# A helical minibinder against a Bacillus SLH domain-containing protein

The chemical problem at this site is to satisfy oily and polar groups at once. The target, an SLH domain-containing protein from Bacillus, presents tryptophan rings on one loop, glycines and asparagines on another, and a mix of charged and hydrophobic side chains on nearby helices. A binder has to cover the nonpolar surface while offering partners to the polar groups it shields from water. All structures and binding effects described here come from computation, and none has been measured.

Target sequence: MKKLIISGVCVAVFGTTFFANNSMAETSGNTTNQGIQAASTQTSKFIDVPDWHWAYDEINYMVDHKIMLGYHNGYFGAVEKITREELAAFLYRTVKIPDRDMSQPLPFNDINDSMFKKEIAAGYKSGIFSSASDGRFNPKGIVTRAELAQTFKNAFGLNKKFDHQFNDTQGHWANEAVEILYSNGITGGVGNNNFNPDGTVTREQLAVFLYRAIPMSIKDLRDNAK

Starting design, an 82-residue minibinder: MKKSKDEKIFELAKQLLRRVAGVYREDDNPDETAEEIADELLAAVDDEEASERLKKIKKMLENGDDDDEIIAAIKKLLKSKI

This is the structural model for those sequences.
Amino acid sequence: MKKLIISGVCVAVFGTTFFANNSMAETSGNTTNQGIQAASTQTSKFIDVPDWHWAYDEINYMVDHKIMLGYHNGYFGAVEKITREELAAFLYRTVKIPDRDMSQPLPFNDINDSMFKKEIAAGYKSGIFSSASDGRFNPKGIVTRAELAQTFKNAFGLNKKFDHQFNDTQGHWANEAVEILYSNGITGGVGNNNFNPDGTVTREQLAVFLYRAIPMSIKDLRDNAK
Amino acid sequence: MKKSKDEKIFELAKQLLRRVAGVYREDDNPDETAEEIADELLAAVDDEEASERLKKIKKMLENGDDDDEIIAAIKKLLKSKI
Repeated sequence: MKKLIISGVCVAVFGTTFFANNSMAETSGNTTNQGIQAASTQTSKFIDVPDWHWAYDEINYMVDHKIMLGYHNGYFGAVEKITREELAAFLYRTVKIPDRDMSQPLPFNDINDSMFKKEIAAGYKSGIFSSASDGRFNPKGIVTRAELAQTFKNAFGLNKKFDHQFNDTQGHWANEAVEILYSNGITGGVGNNNFNPDGTVTREQLAVFLYRAIPMSIKDLRDNAK
Repeated sequence: MKKSKDEKIFELAKQLLRRVAGVYREDDNPDETAEEIADELLAAVDDEEASERLKKIKKMLENGDDDDEIIAAIKKLLKSKI
């Protein structure tokens, strides 16, 4: 619910009342126009993404480039699971898919209420998403790791660089896409040579996947700083 | 329904990260030390890479290494499991 993206207890509850946390003084309410006076190392953009967060750099990259955005309440929503319509929007922004002619109907009967119809259309017409036999896109459906792999392969035009076979994707419909992602360094699996293809993807994990998938030419900025 | 073994390991590694960072969730055991969480993780992982990373993290905890260095090592563990 809205209690927080972290299950059970807000980081703000622990960080605000029990610890010298670097949460903004959000409870003081009166600091809306100057919550940034804290030292730069203690100031983070989001309550749920402190500077020790495991995906801090990748999340901030996504926010800085307007690929993924935070919520109005000061949270990124780091542990929230990605829906298919959100994935369409994030890929649209990441690869900068051109807008498509909307005069031809899409093969989806369940996207009229989606805020992301344009992004879904662009993704479908670019080959990122395929049609379904039942005419459904399932915009509110939770993305699986297998679906992420297939959409990434298509969105970034990835080709397999070397063979690799996960134990739990042999015979899976996404097996080729998973091998491609692995060989491109986008996933390392979840351990024990498993991919967990039916698992879900959180916003924090997606930030890392997107960061890894972005072409090296953009990331050469790190090397230019040497 | 139930989280996979690997999802449970990922969540436990995030718990270790919070403990070293001095942050607790409501469902965290406040009496559990970072070393105890690391032991639990090491007992749970099956793969050699995660085991080696965890052994290094345990050694850093036992030596009283700088928290920022321990946090960085835990971040590498978490990134290696997605």

In the starting model, the binder presents helices 1 and 4 to the tryptophans. Its Leu17, Arg18, Ala21, Val23, Ile71 and Lys75 surround target Trp52, while its Phe10, Leu17, Lys75, Leu78, Lys79 and Ile82 meet target Trp54. Binder Lys14 and Lys79 form salt bridges with target Glu204 and Glu58, respectively, and a binder loop brings Asp46 and Asp47 to target Asn192. Each trial alters the running best, initially this design, and is judged against it.

## Helices 1 and 4 and the loop at position 24

Trial 1 makes the change Lys14→Arg in helix 1, and the modelled interface improves. Arginine keeps the salt bridge with target Glu204 and also lies against target Val79, plausibly because its long, flat-ended side chain can serve both. The binder shifts: its Asp6 gains a hydrogen bond to target Asn196, its Glu7 pairs with target Lys81, and its Asp46 backbone bonds to target Asn192. Meanwhile, binder Leu17 leaves target Trp54, and binder Lys75 loses its bond to the backbone of target Asp51. Arg14 is carried forward.

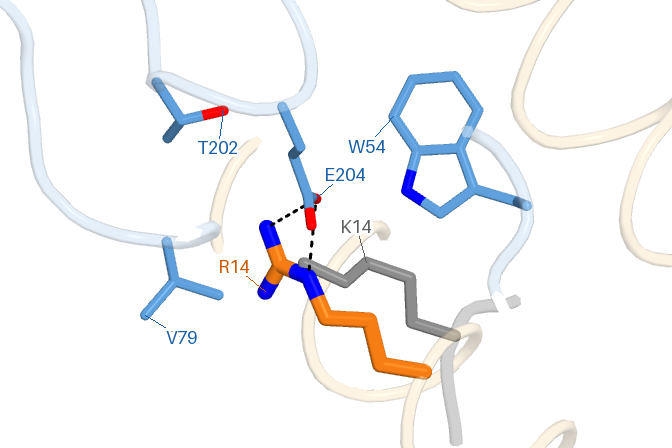
Lys14→Arg, with the old side chain in gray, the new one in orange, and target Trp54, Val79, Thr202 and Glu204 in blue. In every panel, a dashed line is a polar contact in that particular model; some don't hold up in repeat predictions, and the text doesn't count them.

Trial 2, Asp6→His/Lys75→Ile/Lys81→Val, is computed to be unfavorable. In helix 1, His6 touches target Val190 and Asn196 but lacks aspartate's hydrogen bond to the latter. In helix 4, Ile75 reaches only target Trp54 where lysine also reaches Trp52, and Val81 replaces a hydrogen bond to the target Val190 backbone with simple packing. Binder Asp46 loses its bonds to target Asn192, although Asp47 gains one, and Arg14 leaves target Val79. Any of these losses could contribute, and the set is dropped.

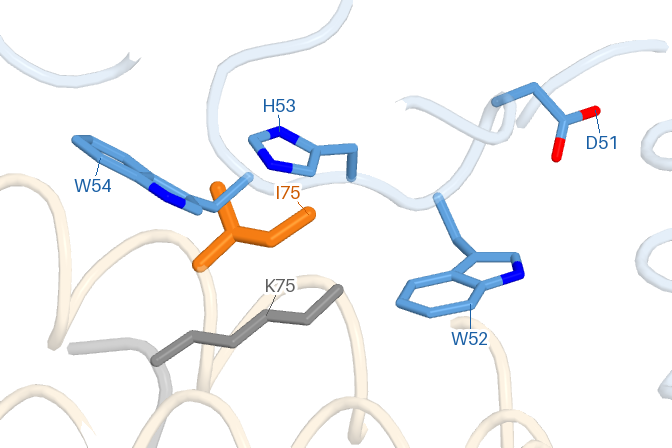
Lys75→Ile beside target Asp51, Trp52, His53 and Trp54.

With Tyr24→Gly, in the loop after helix 1, the modelled interface deteriorates in trial 3. Neither residue holds a consistent contact with the target here, so contacts do not explain the result. Glycine may loosen the loop that holds binder Val23 against target Trp52. Tyr24 stays.

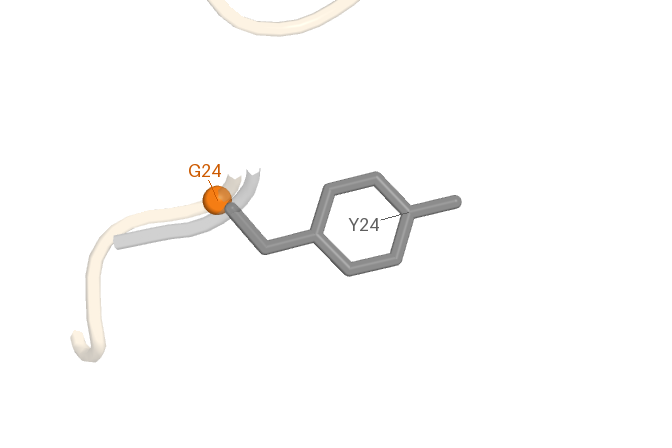
Tyr24→Gly, with no target residue near enough to be drawn.

## The C-terminus and the Trp52 face

Trial 4 changes the binder's C-terminal residue, Ile82→Ser, and is computed to be strongly unfavorable. Isoleucine nestles among target Trp54, Gln205, Val208, Phe209 and Arg212, while its backbone hydrogen-bonds to target Arg145, Thr187 and the backbone of Gly189. With serine, the binder cannot be placed reliably, so there are no new contacts to interpret. The likely reading is that a small polar side chain cannot fill this largely hydrophobic pocket, and that filling it helps align the backbone bonds. Ile82 is retained.

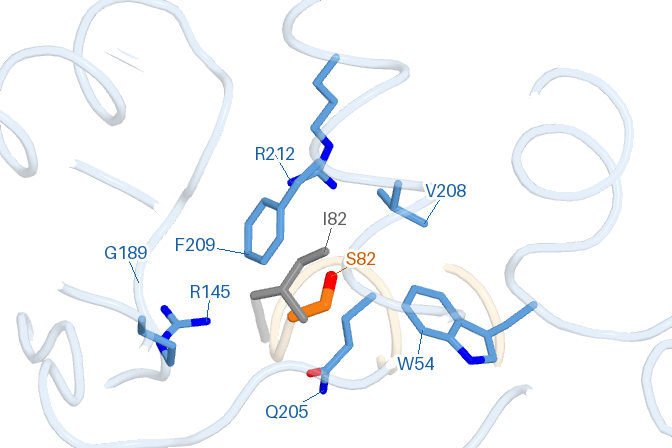
Ile82→Ser, with the variant laid onto the earlier design's pose, among target Trp54, Arg145, Gly189, Gln205, Val208, Phe209 and Arg212.

In trial 5, Ala21→Phe/Glu26→Gln/Asp46→Thr, the modelled interface deteriorates sharply. Phe21 in helix 1 rests on target Trp52 as alanine does, and loop position 26 has no lasting contact in either form. Thr46 keeps a side-chain hydrogen bond to target Asn192 but loses the one from its backbone. The binder moves, separating its Asp6, Glu7 and Arg14 from target Asn196, Lys81 and Val79, respectively. A bulky ring at position 21 could be pushing it aside, though this trial cannot single out one change. None is kept.

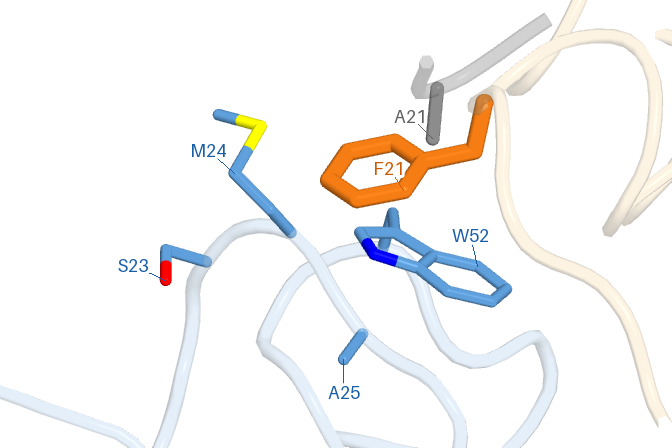
Ala21→Phe with target Ser23, Met24, Ala25 and Trp52.

Lys81→Met, at the end of the binder's helix 4, is computed to be favorable in trial 6. Lysine's hydrogen bond to the backbone of target Val190 disappears, and methionine only grazes target Gly189 and Val190, so the local contacts do not explain the gain. It may come from the accompanying shift, which returns binder Leu17 to target Trp54 and lets binder Asp47 bond to the backbone of target Asn192. Binder Asp6, Glu7 and Arg14 lose the same contacts as in trial 5, so those losses need not spoil a design. Met81 joins Arg14 in the running best.

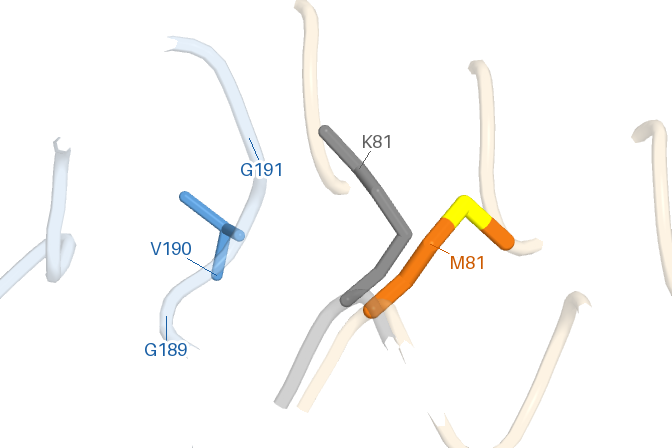
Binder Lys81→Met next to target Gly189, Val190 and Gly191.

## The asparagine-rich loop and the tryptophan rim

Trial 7 brings Ser4→Thr, just before helix 1, and leaves the modelled interface essentially unchanged. Both small hydroxyl side chains merely brush target Asn196, and the extra methyl group appears to add nothing. Ser4 remains.

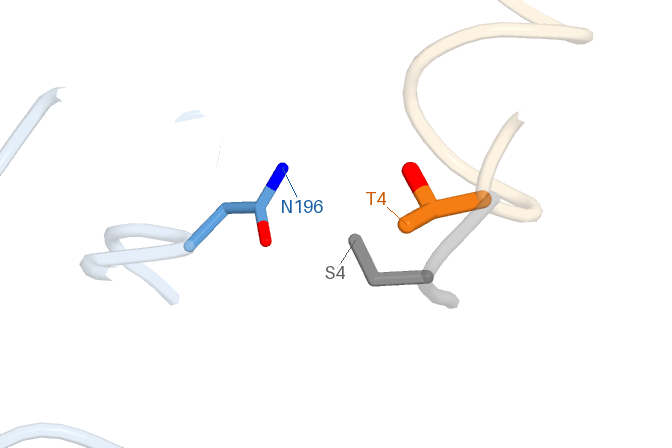
Ser4→Thr near target Asn196.

The loop change Asp47→Asn in trial 8 is computed to be unfavorable. Asparagine still sits against target Gly191 and Asn192, but the hydrogen bond to the Asn192 backbone is gone and the binder repositions. The two side chains are nearly the same size, which suggests that the difference is chemical: a carboxylate is a stronger acceptor for a backbone NH than a neutral amide is. The running best keeps Asp47.

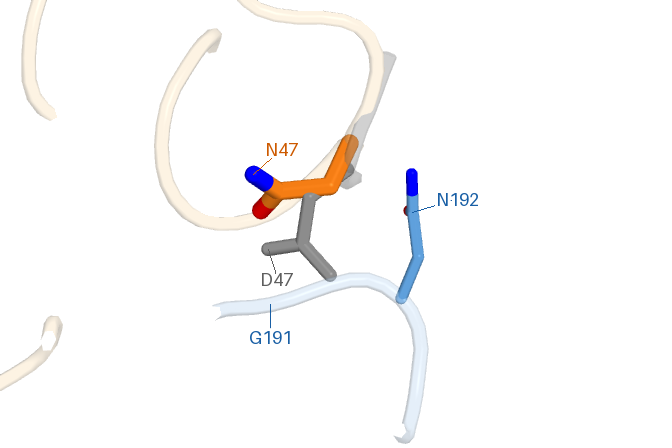
Asp47→Asn against target Gly191 and Asn192.

Trial 9 combines Asp6→Pro/Val23→Thr/Leu78→Gln, and the modelled interface improves. Pro6 keeps aspartate's contact with target Val190 and adds Asn196; it lies at the start of helix 1, where proline is generally well tolerated. In the loop, Thr23 stays on target Trp52 but gives up the contact that valine has by now made with target Val11. Gln78 in helix 4 covers target Trp54 as leucine does. Elsewhere, binder Glu7 gains a hydrogen bond to target Thr200, and Arg14 regains target Val79. Better seating of helix 1 is a reasonable inference, but the credit belongs to the set, and all three changes are carried forward.

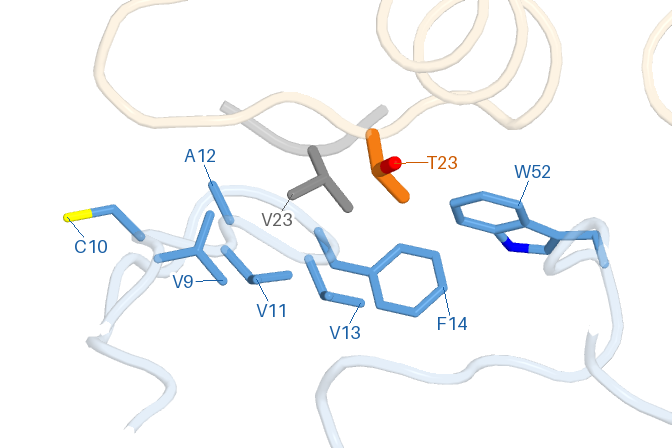
Val23→Thr with target Trp52 and the target stretch from Val9 to Phe14.

Trial 10 applies Ser4→Thr to this new running best and is computed to be neutral. Where serine only skims target Asn196, threonine now packs against it and forms a hydrogen bond. At the edge of an interface, such a bond may do little more than replace one to water. The change is not adopted.

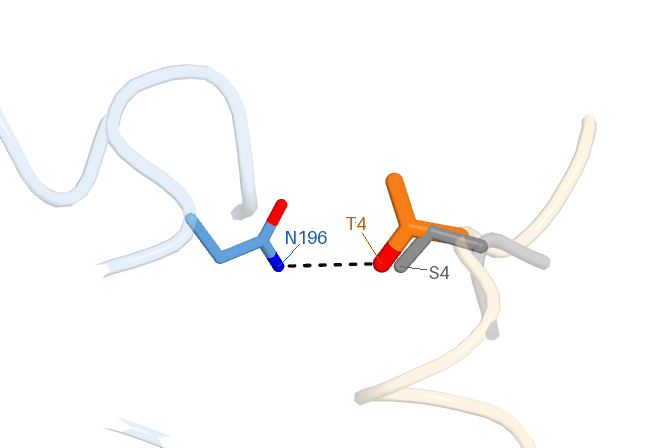
Ser4→Thr alongside target Asn196.

## The loop after helix 1 and the flank of helix 4

After Glu26→Pro in trial 11, the modelled interface is about as good as before. The binder's placement shifts, but neither residue engages the target steadily. The loop seems to accept proline's restricted backbone without profiting from it, and Glu26 stays.

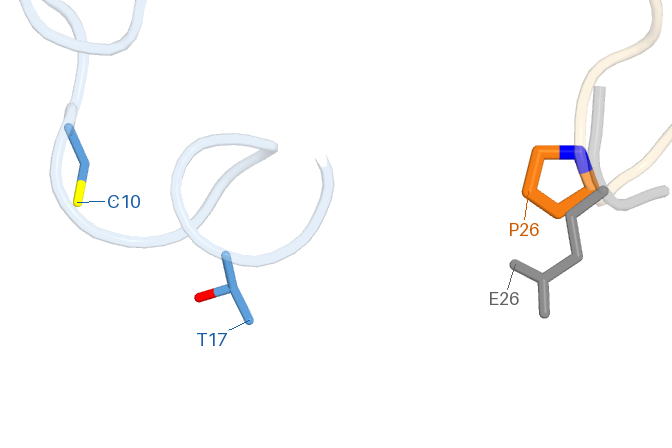
Glu26→Pro with target Cys10 and Thr17.

Asp27→Gly/Glu32→Met/Ala72→Glu, trial 12, is computed to make little difference. Loop positions 27 and 32 and helix 4 position 72 have no persistent target partner before or after, which probably explains why rearranging their charges matters so little. The running best is unchanged.

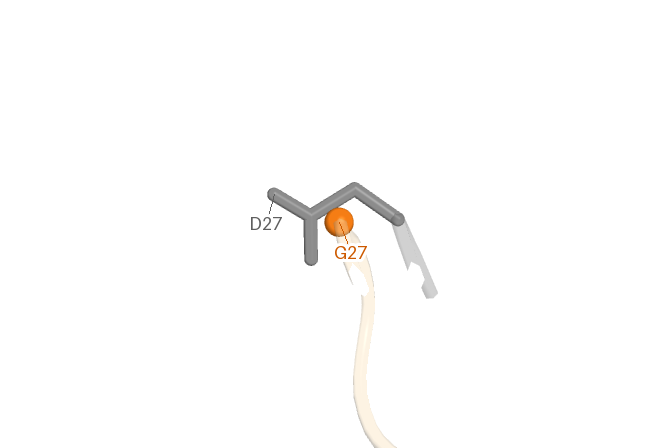
Asp27→Gly, with no target residue within drawing range.

Trial 13 takes Ala72→Glu alone, and the modelled interface holds level. Although its binder neighbor Ile71 touches target Trp52, neither alanine nor glutamate at 72 finds a stable contact. This makes it less likely that trial 12 conceals a large effect at this position. Ala72 is retained.

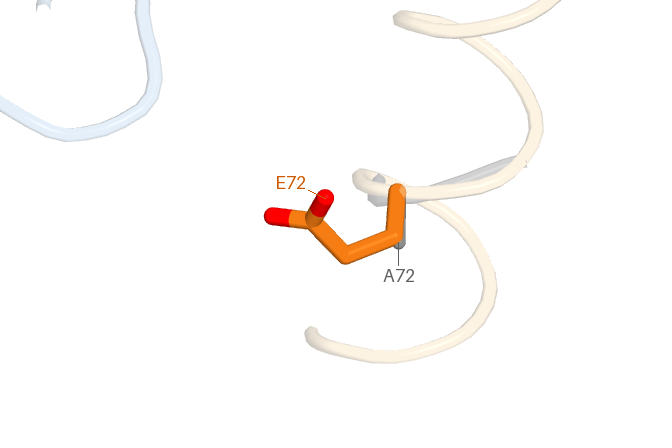
Ala72→Glu, with the old binder laid onto the new pose and no target residue close enough to be drawn.

In trial 14, Tyr24→Met is computed to be roughly neutral. In the running best, the Tyr24 backbone now hydrogen-bonds to the backbone of target Ala12, and methionine loses that contact at no evident cost. Taken with trial 3, though the backgrounds differ, this suggests that the loop can do without the aromatic ring but suffers from glycine's flexibility. Tyrosine is kept.

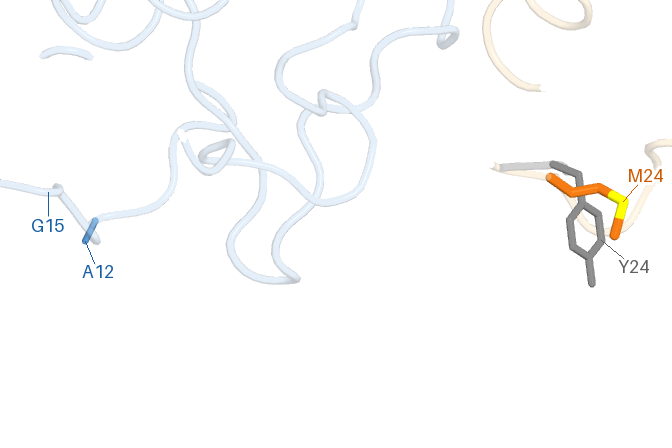
Tyr24→Met near target Ala12 and Gly15.

## Helix 1 between target Glu204 and Trp52

Trial 15 makes the reversion Arg14→Lys, and the modelled interface deteriorates markedly. Lysine preserves the salt bridge with target Glu204 but loses target Val79. As the binder shifts, its Pro6 leaves target Asn196, its Glu7 loses the bond to target Thr200, and its Ile82 no longer packs against target Arg212. In agreement with trial 1, positive charge alone seems insufficient, and arginine's reach and shape probably help set the position of the whole helix. Arg14 stays.

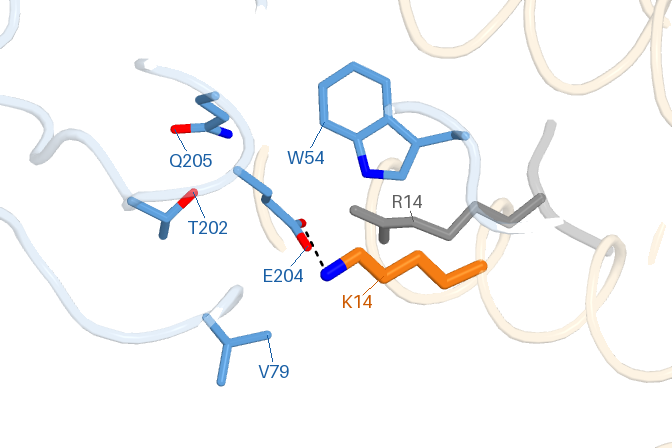
Arg14→Lys among target Trp54, Val79, Thr202, Glu204 and Gln205.

Ala21→Ile, in trial 16, is computed to be highly unfavorable. Isoleucine still touches target Trp52, but the binder is displaced: its Leu17 comes off target Trp54 and its Ile71 off Trp52, while its Lys75 gains a hydrogen bond to the Trp52 backbone. The branched side chain apparently acts as a wedge where alanine lets both helices close around the rings. Crowding would also fit the Phe21 variant of trial 5. Alanine remains.

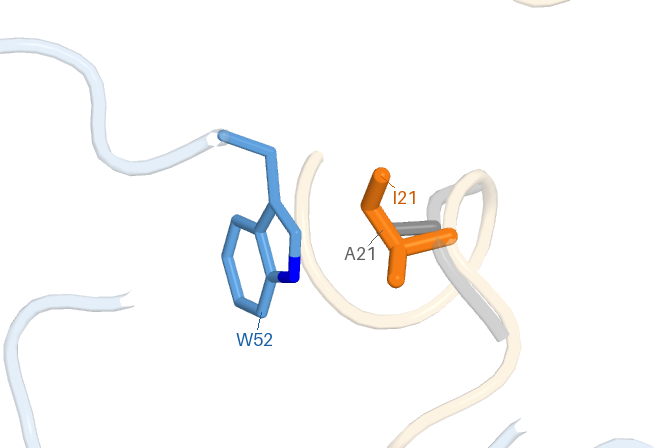
Ala21→Ile beside target Trp52, with the old binder laid onto the new pose.

With Arg14→Asp/Ala21→Asp/Asp47→Thr in trial 17, the modelled interface deteriorates severely. No trustworthy binding arrangement emerges, so only the old contacts offer clues. Asp14 would face target Glu204 with a like charge, Asp21 would press a carboxylate against target Trp52, and Thr47 lacks the carboxylate that bonds to the target Asn192 backbone. Each is a plausible liability, but their shares cannot be separated. The set is discarded.

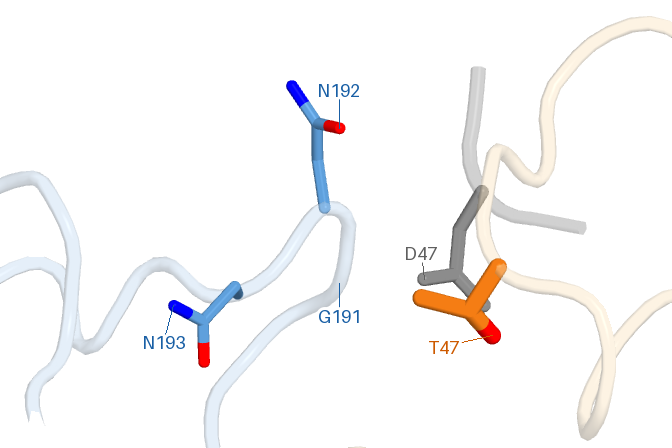
Asp47→Thr with target Gly191, Asn192 and Asn193.

Trial 18, Arg14→Gln, is computed to be unfavorable by a wide margin. Glutamine offers target Glu204 a hydrogen bond in place of the salt bridge and makes no contact with target Val79. Together with the lysine results, this suggests that the position benefits from charge and packing combined. The running best keeps arginine.

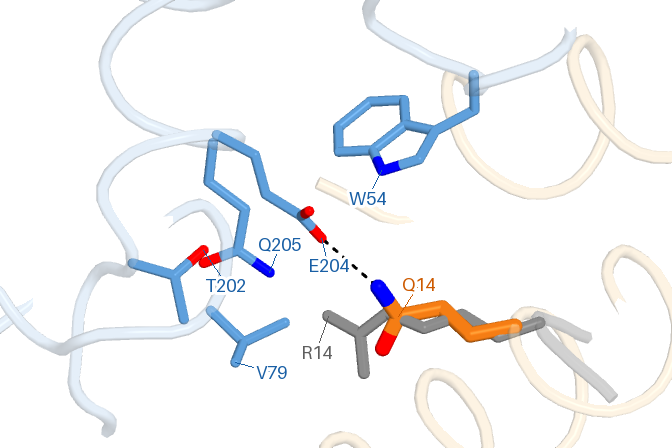
Arg14→Gln among target Trp54, Val79, Thr202, Glu204 and Gln205.

## The whole interface

The overall best is the design from trial 9, which carries Asp6→Pro/Lys14→Arg/Val23→Thr/Leu78→Gln/Lys81→Met. It is computed to be far more favorable than the start, and its interface is predicted with confidence.

Final sequence: MKKSKPEKIFELARQLLRRVAGTYREDDNPDETAEEIADELLAAVDDEEASERLKKIKKMLENGDDDDEIIAAIKKLQKSMI

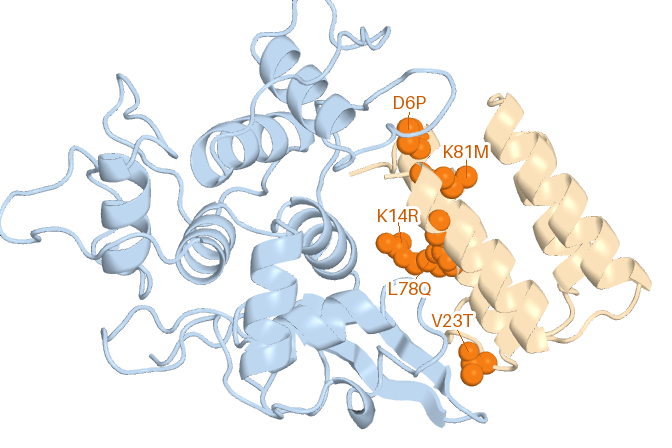
The whole final complex, with the target in pale blue, the binder in pale orange, and the side chains that differ from the start as orange spheres.

The predictions favor a binder built around three positions. At 82, they favor a hydrophobic isoleucine in the pocket by target Trp54, Val208 and Phe209, with its backbone bonded to the pocket's polar edge. At 14, they favor arginine, which pairs with target Glu204 while reaching Val79. At 21, they favor a small alanine against target Trp52, which seems to let binder Leu17 and Ile71 stay on the tryptophans.

In support, the models prefer aspartate at binder position 47, facing the target Asn192 backbone, and methionine over lysine at 81. Binder Pro6, Thr23 and Gln78 are favored as a group, while the changes at 4, 27, 32 and 72, and proline at 26, make little predicted difference. The choices to avoid, on these predictions, are a small polar residue at 82, lysine or glutamine at 14, bulk at 21, a neutral amide at 47, glycine at 24 and, less certainly, acidic side chains facing target Glu204 or Trp52.